# Mutations in a minibinder against a DUF2179 domain-containing protein

The binder covers a largely hydrophobic β-sheet face, and one exposed strand edge, of a DUF2179 domain-containing protein from Bacillota. The 65-residue minibinder pairs its first strand with that edge and lays two helices across the face. All structures and effects described here are predictions, and binding has not been measured.

Target sequence: MLDKMHFQNINMTAMIFTKNKEIQKVIMKEMGRGVTYWKGAGAYTNTDTYILLTVINKYEEDQIRRIVEAQDPHAFVILSEGMRVSGNFERRL

Starting binder: MNVKIYGFKSEDELIEFLRFMRSVVRSLGESDKKLFSAIFDALEEEFPDNPEIQRLLRSLKKILE

Structure prediction before any mutation:
């Protein structure tokens, strides 16, 4: 059995730019994924804006997209494959 | 790194995101800097023909250095 750091899971990093922080709670509840966030300087628009970050597998890509679209149709999602590997590519391969 | 973007309606929305990112990147820890730098590199490749996006990405990457 491979240890968890050497699993050949196809992990993606989902970064979500949104004004609706509650997406964090939906991801945690429906997908069981932890979410990190940054609050931006939204004072220019008088609206707080957030970057949410979570790690998902490739089979959850459609689920994360549907959650985000339903909760904030003005949000967008940046999905990055291999993000956890970019600093350690040689060691994982 | 492969990057996919969803929900994006126009390059103006990406410009808004990149301008917002200036405040975020100033407070990042070292491991997060590497993540964001990789994302900005990928975005630079995806939007080669937008001068404002290119300028914003260069500025953001310089802050991360």

Residues belong to the binder unless marked as the target's. Each step mutates the baseline, the best design so far, and is compared with it.

Step 1. Y6K lowers predicted affinity and is dropped. On the binder strand, Y6 hydrogen-bonds to target E61 and rests against target E61, R65, V77 and L79. Lysine keeps the backbone pairing but loses most of this packing and brings a positive charge near target R65, both probably at a cost.

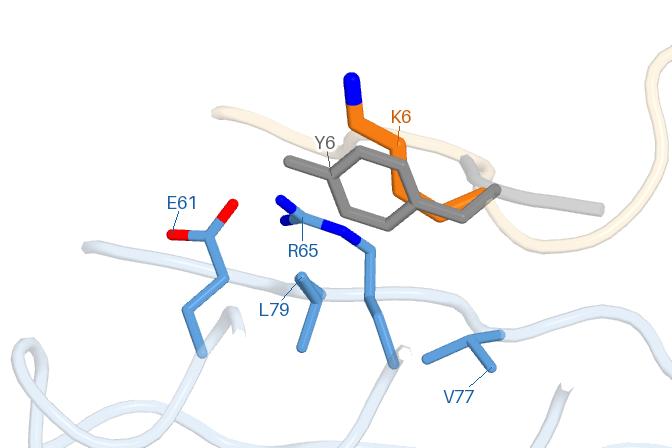
Y6K beside target E61, R65, V77 and L79, with the old side chain gray, the new one orange and target residues blue. Only one of the repeated predictions is pictured each time, with dashes for its possible hydrogen bonds; a bond that most other predictions lack is treated as absent in the text.

Step 2. With E13D and S23K, predicted affinity is about unchanged, and the baseline stays. Both sit in helix 1, at the margin of the interface. Position 13 gives up a glancing contact with target F76, while K23 just reaches target A41.

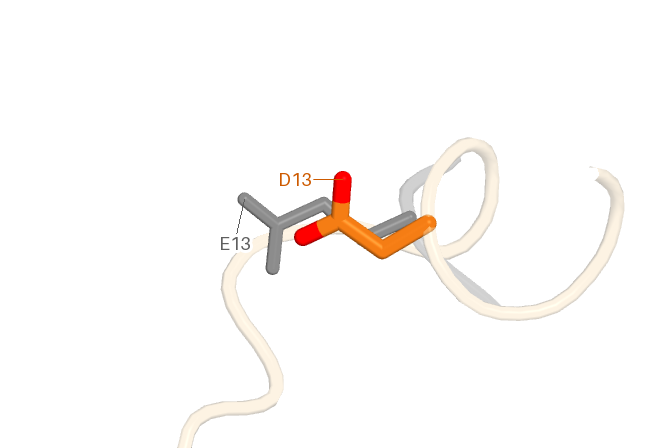
E13D, with no target residue near enough to show.

Step 3. M21Y, D32E and L43V together reduce predicted affinity and are discarded. In helix 1, residue 21 trades target I51 for target F17, and binder F17 and F20 lose some packing. In helix 2, E32 settles against target W38, while residue 43 still only grazes target I78. The bulky tyrosine may disturb its neighbours, but its effect is not isolated.

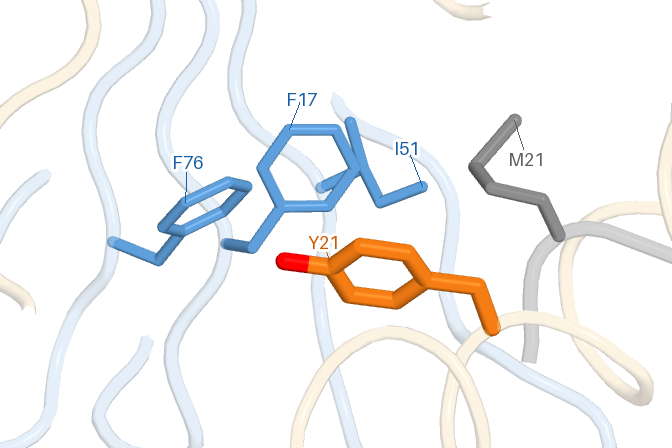
M21Y with target F17, I51 and F76.

Step 4. K4T leaves predicted affinity about level and is not adopted. Threonine loses the salt bridge to target E61 but keeps the backbone hydrogen bond to target L79. This suggests that strand pairing, which threonine suits, matters more here than charge.

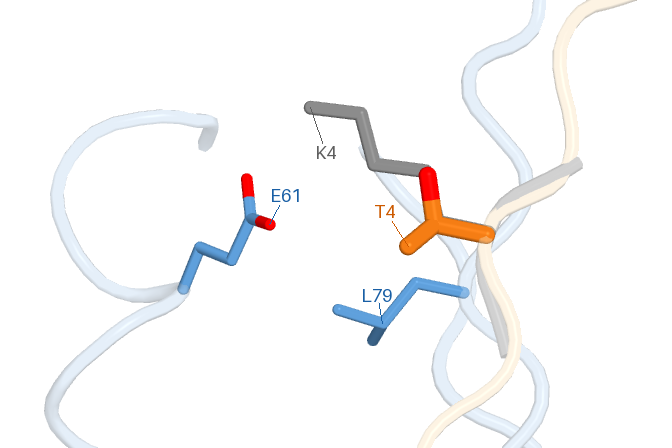
K4T next to target E61 and L79.

Step 5. After E13P and L35V, predicted affinity falls, so neither is kept. P13 meets target H74 and F76, but the shorter V35 in helix 2 loses target T13 and L53, retaining only target M83. Although F8 gains contacts, M1, M21 and F36 lose some. Thinner coverage of the sheet is a plausible cause.

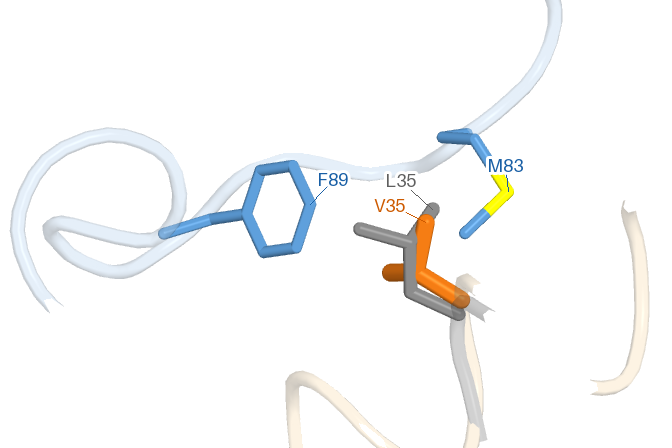
L35V with target M83 and F89, the old binder overlaid on the new pose.

Step 6. G7N and F36W lower predicted affinity and are set aside. N7, in the loop after the strand, lies against target F76. W36 in helix 2 keeps target M15 but exchanges target W38 for target I51. Losing either that aromatic contact or glycine's flexibility could be responsible.

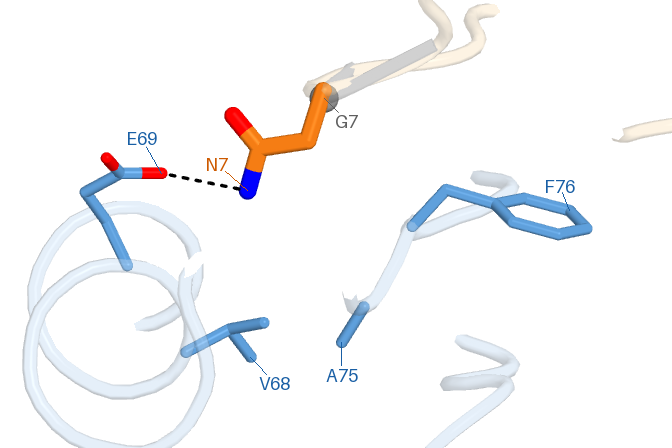
G7N among target V68, E69, A75 and F76.

Step 7. Y6F with F17R makes little difference to predicted affinity, and the baseline stands. F6 preserves the ring's packing without the hydrogen bond to target E61, suggesting that the ring matters more than the hydroxyl. In helix 1, R17 loses target M15, I51 and I78. New contacts from I5, M21 and V24 may compensate.

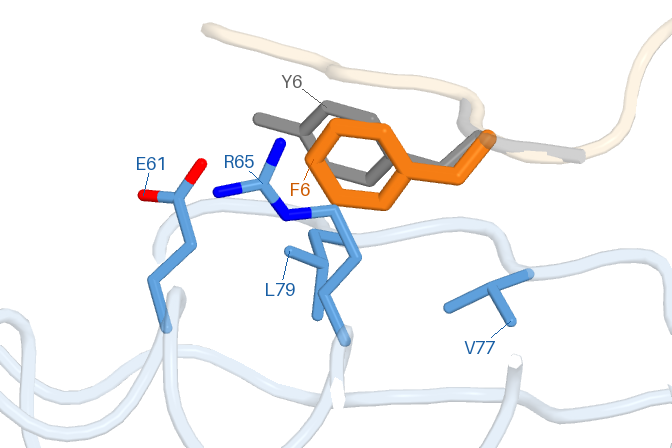
Y6F with target E61, R65, V77 and L79.

Step 8. K4P brings predicted affinity down and is rejected. The binder can no longer be placed reliably on the target. Proline lacks the amide hydrogen used in strand pairing, so it probably disrupts the link to target L79 that lysine and threonine both maintain.

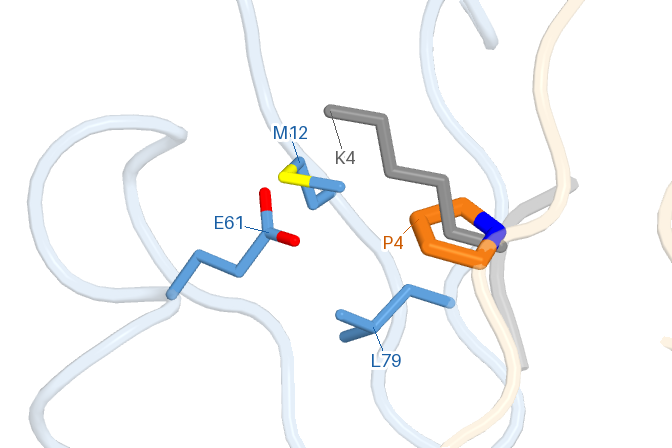
K4P with target M12, E61 and L79.

Step 9. With I5A, predicted affinity falls sharply, and isoleucine stays. I5 only brushes target F76, V77 and I78, and the mutant's placement is uncertain, so contacts do not explain the size of the loss. A β-branched side chain may support the strand or the binder's own core.

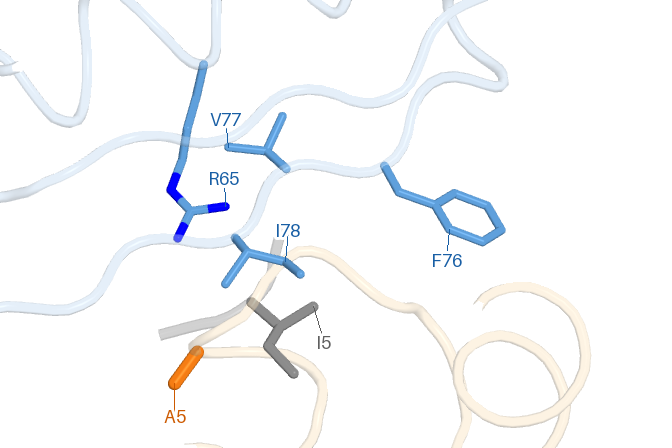
I5A with target R65, F76, V77 and I78.

Step 10. K4G, G7A and F20W lower predicted affinity and are not retained. No dependable binding arrangement emerges. Glycine may loosen the paired strand, or tryptophan may overfill the site of F20 against target F17, G40, T49 and I51. The loop mutation could also contribute.

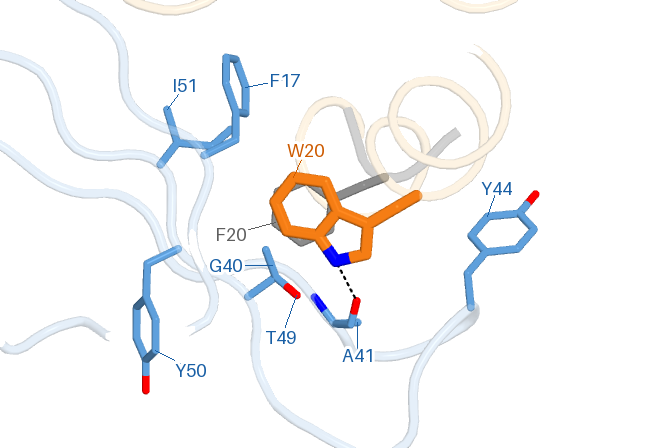
F20W with nearby target residues, including F17, G40, T49 and I51.

Step 11. E13D and V24I raise predicted affinity and enter the baseline. D13 remains at the fringe of target F76, I24 in helix 1 keeps the contact with target W38, and I5 now rests on target F76. Since E13D is also part of the neutral step 2, isoleucine's extra carbon is the likelier contributor, though it is not tested alone.

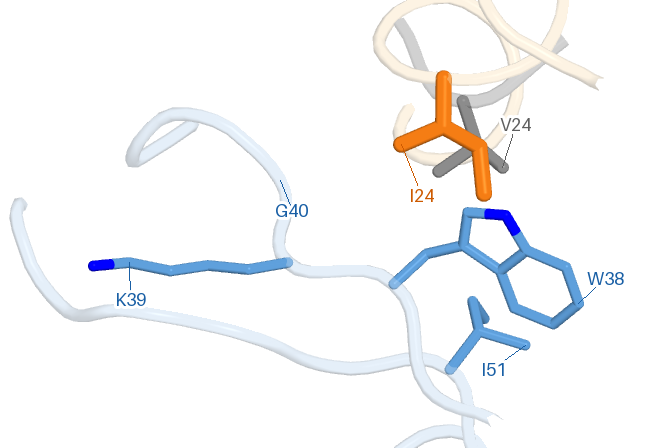
V24I beside target W38, K39, G40 and I51.

Step 12. With R19D, F20V and L35F, predicted affinity rises, and all three carry forward. Whereas R19 makes no lasting contact, D19 lies along the target loop G42, A43 and Y44 and hydrogen-bonds to the backbone of target A43. The smaller V20 retains target F17, G40 and T49 and may let helix 1 approach that loop. F35 keeps target T13 and L53 and trades target M83 for target M15. The contributions cannot be separated.

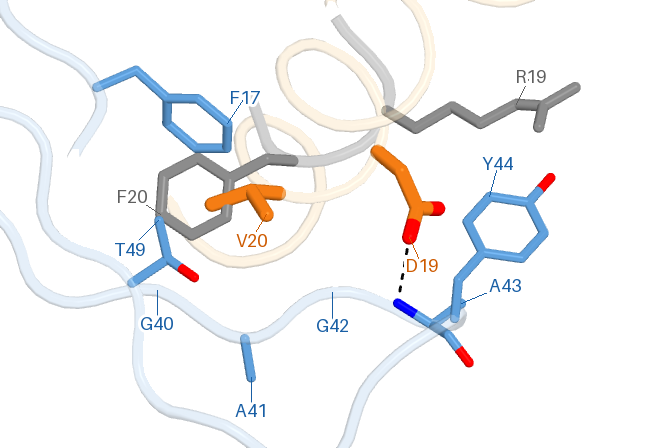
F20V and R19D with target F17, T49 and G40 through Y44.

Step 13. K9P, E16D and L28F cause a large fall in predicted affinity and are dropped. D16 in helix 1 forms a salt bridge with target K19 and hydrogen bonds to target Y44 and T45. In the binder loops, P9 meets target F76, and residue 28 leaves target W38 for target V85 and F89. The binder shifts, and M1 and V3 lose their packing at the sheet edge, which may outweigh the new polar contacts.

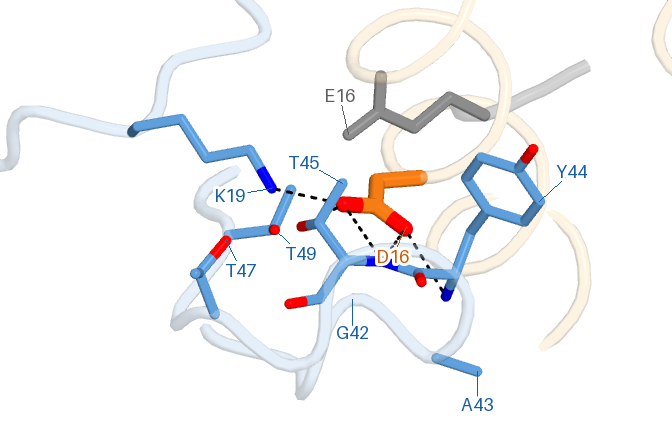
E16D with target residues including K19, G42, Y44 and T45.

Step 14. L14W and F35V lower predicted affinity, leaving the baseline as it is. W14 in helix 1 loses a light contact with target F76. V35 keeps target L53 but no longer reaches target T13 or M15. As in step 5, valine looks too small here, although each case includes a second mutation.

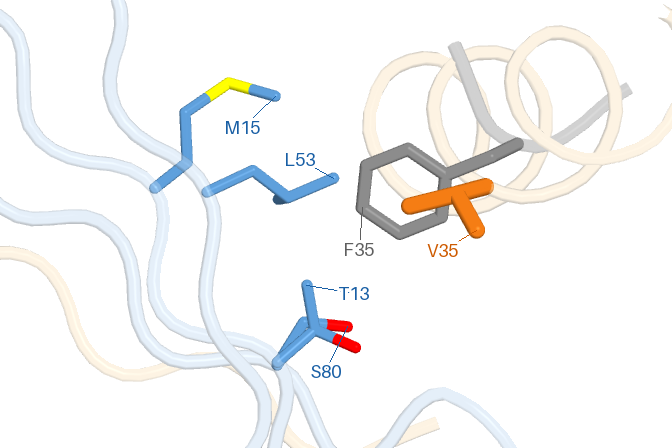
F35V with target T13, M15, L53 and S80.

Step 15. L14I raises predicted affinity and joins the baseline. Leucine only skims target F76, whereas isoleucine sits against it, and E16 gains a salt bridge to target K19. Branching closer to the backbone apparently improves the fit without adding bulk.

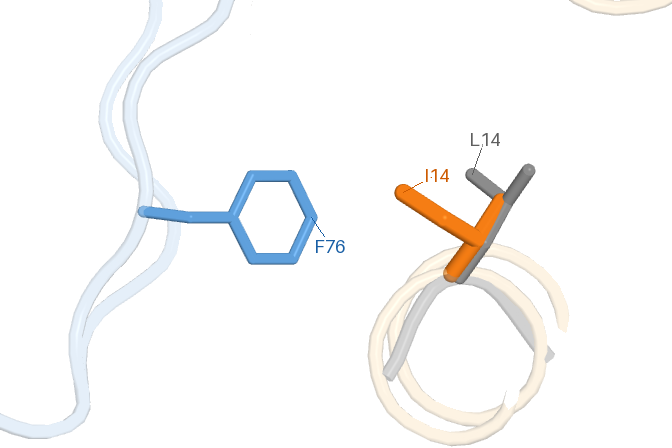
L14I next to target F76.

Step 16. With M21R, predicted affinity drops steeply, and methionine is retained. Arginine still touches target I51 and adds hydrogen bonds to target T49 and the backbone of target Y50. However, I5 and D13 lose target F76, and E16 loses target F17. The new bonds probably cannot repay both the lost packing and the placement of a charge on a hydrophobic patch.

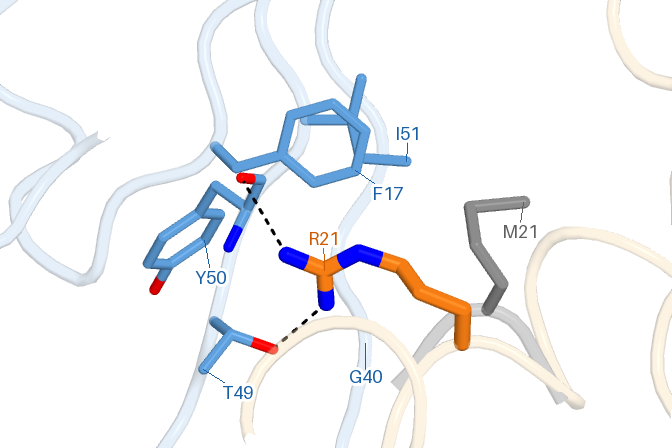
M21R among target F17, G40, T49, Y50 and I51.

Step 17. I5Y and I24W sharply reduce predicted affinity and are discarded. Y5 keeps target I78 but loses target F76, while W24 keeps target W38 and I51 but loses target K39 and G40. Packing by V3 and the hydrogen bond from S23 to target A41 also disappear. Either ring, or both, may be too large for its site.

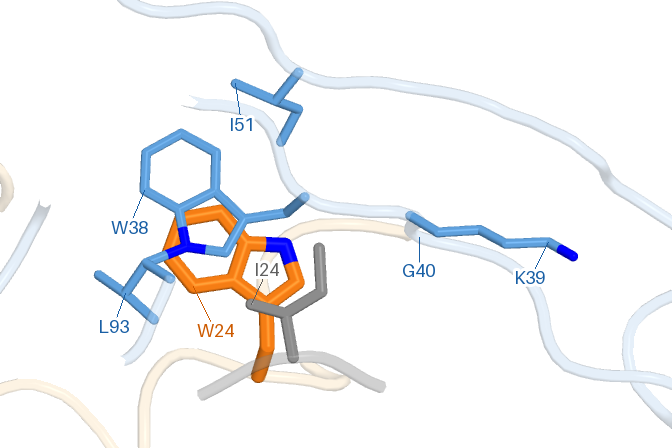
I24W with target W38, K39, G40, I51 and L93.

The best design is the one from step 15, carrying E13D, L14I, R19D, F20V, V24I and L35F. Its predicted affinity is far above that of the starting binder, and its interface is modelled with confidence.

Final binder: MNVKIYGFKSEDDIIEFLDVMRSIVRSLGESDKKFFSAIFDALEEEFPDNPEIQRLLRSLKKILE

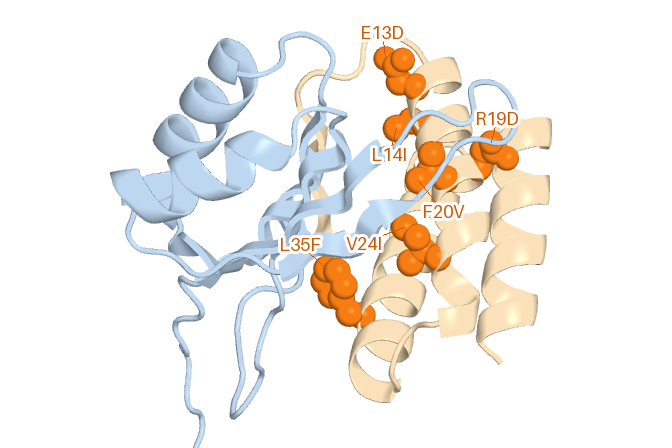
The final complex, with the target pale blue, the binder pale orange and the mutated side chains as orange spheres.

Against this target, the predictions favor a strand whose residues 2, 4 and 6 pair with the backbone of target E81, L79 and V77. Position 4 accepts lysine or threonine, position 5 does best with isoleucine, and position 6 prefers an aromatic ring beside target R65.

Across the sheet face, they favor hydrophobic side chains of matched size: I14 on target F76, M21 on target I51, I24 and F36 on target W38, and F35 over target T13, M15 and L53. Binder F17 also packs broadly, though arginine is tolerated there alongside Y6F. By the target loop, the favored design pairs a hydrogen-bonding D19 with a compact V20. Among these helix positions, only 14 and 21 are tested singly.

The predictions argue against proline at 4, alanine at 5 and positive charge at 6 or 21. Combined mutations also cast doubt on glycine at 4, valine at 35, tyrosine at 5 or 21, and tryptophan in the contacting helices. Added polar contacts appear unhelpful when they come at the expense of existing packing.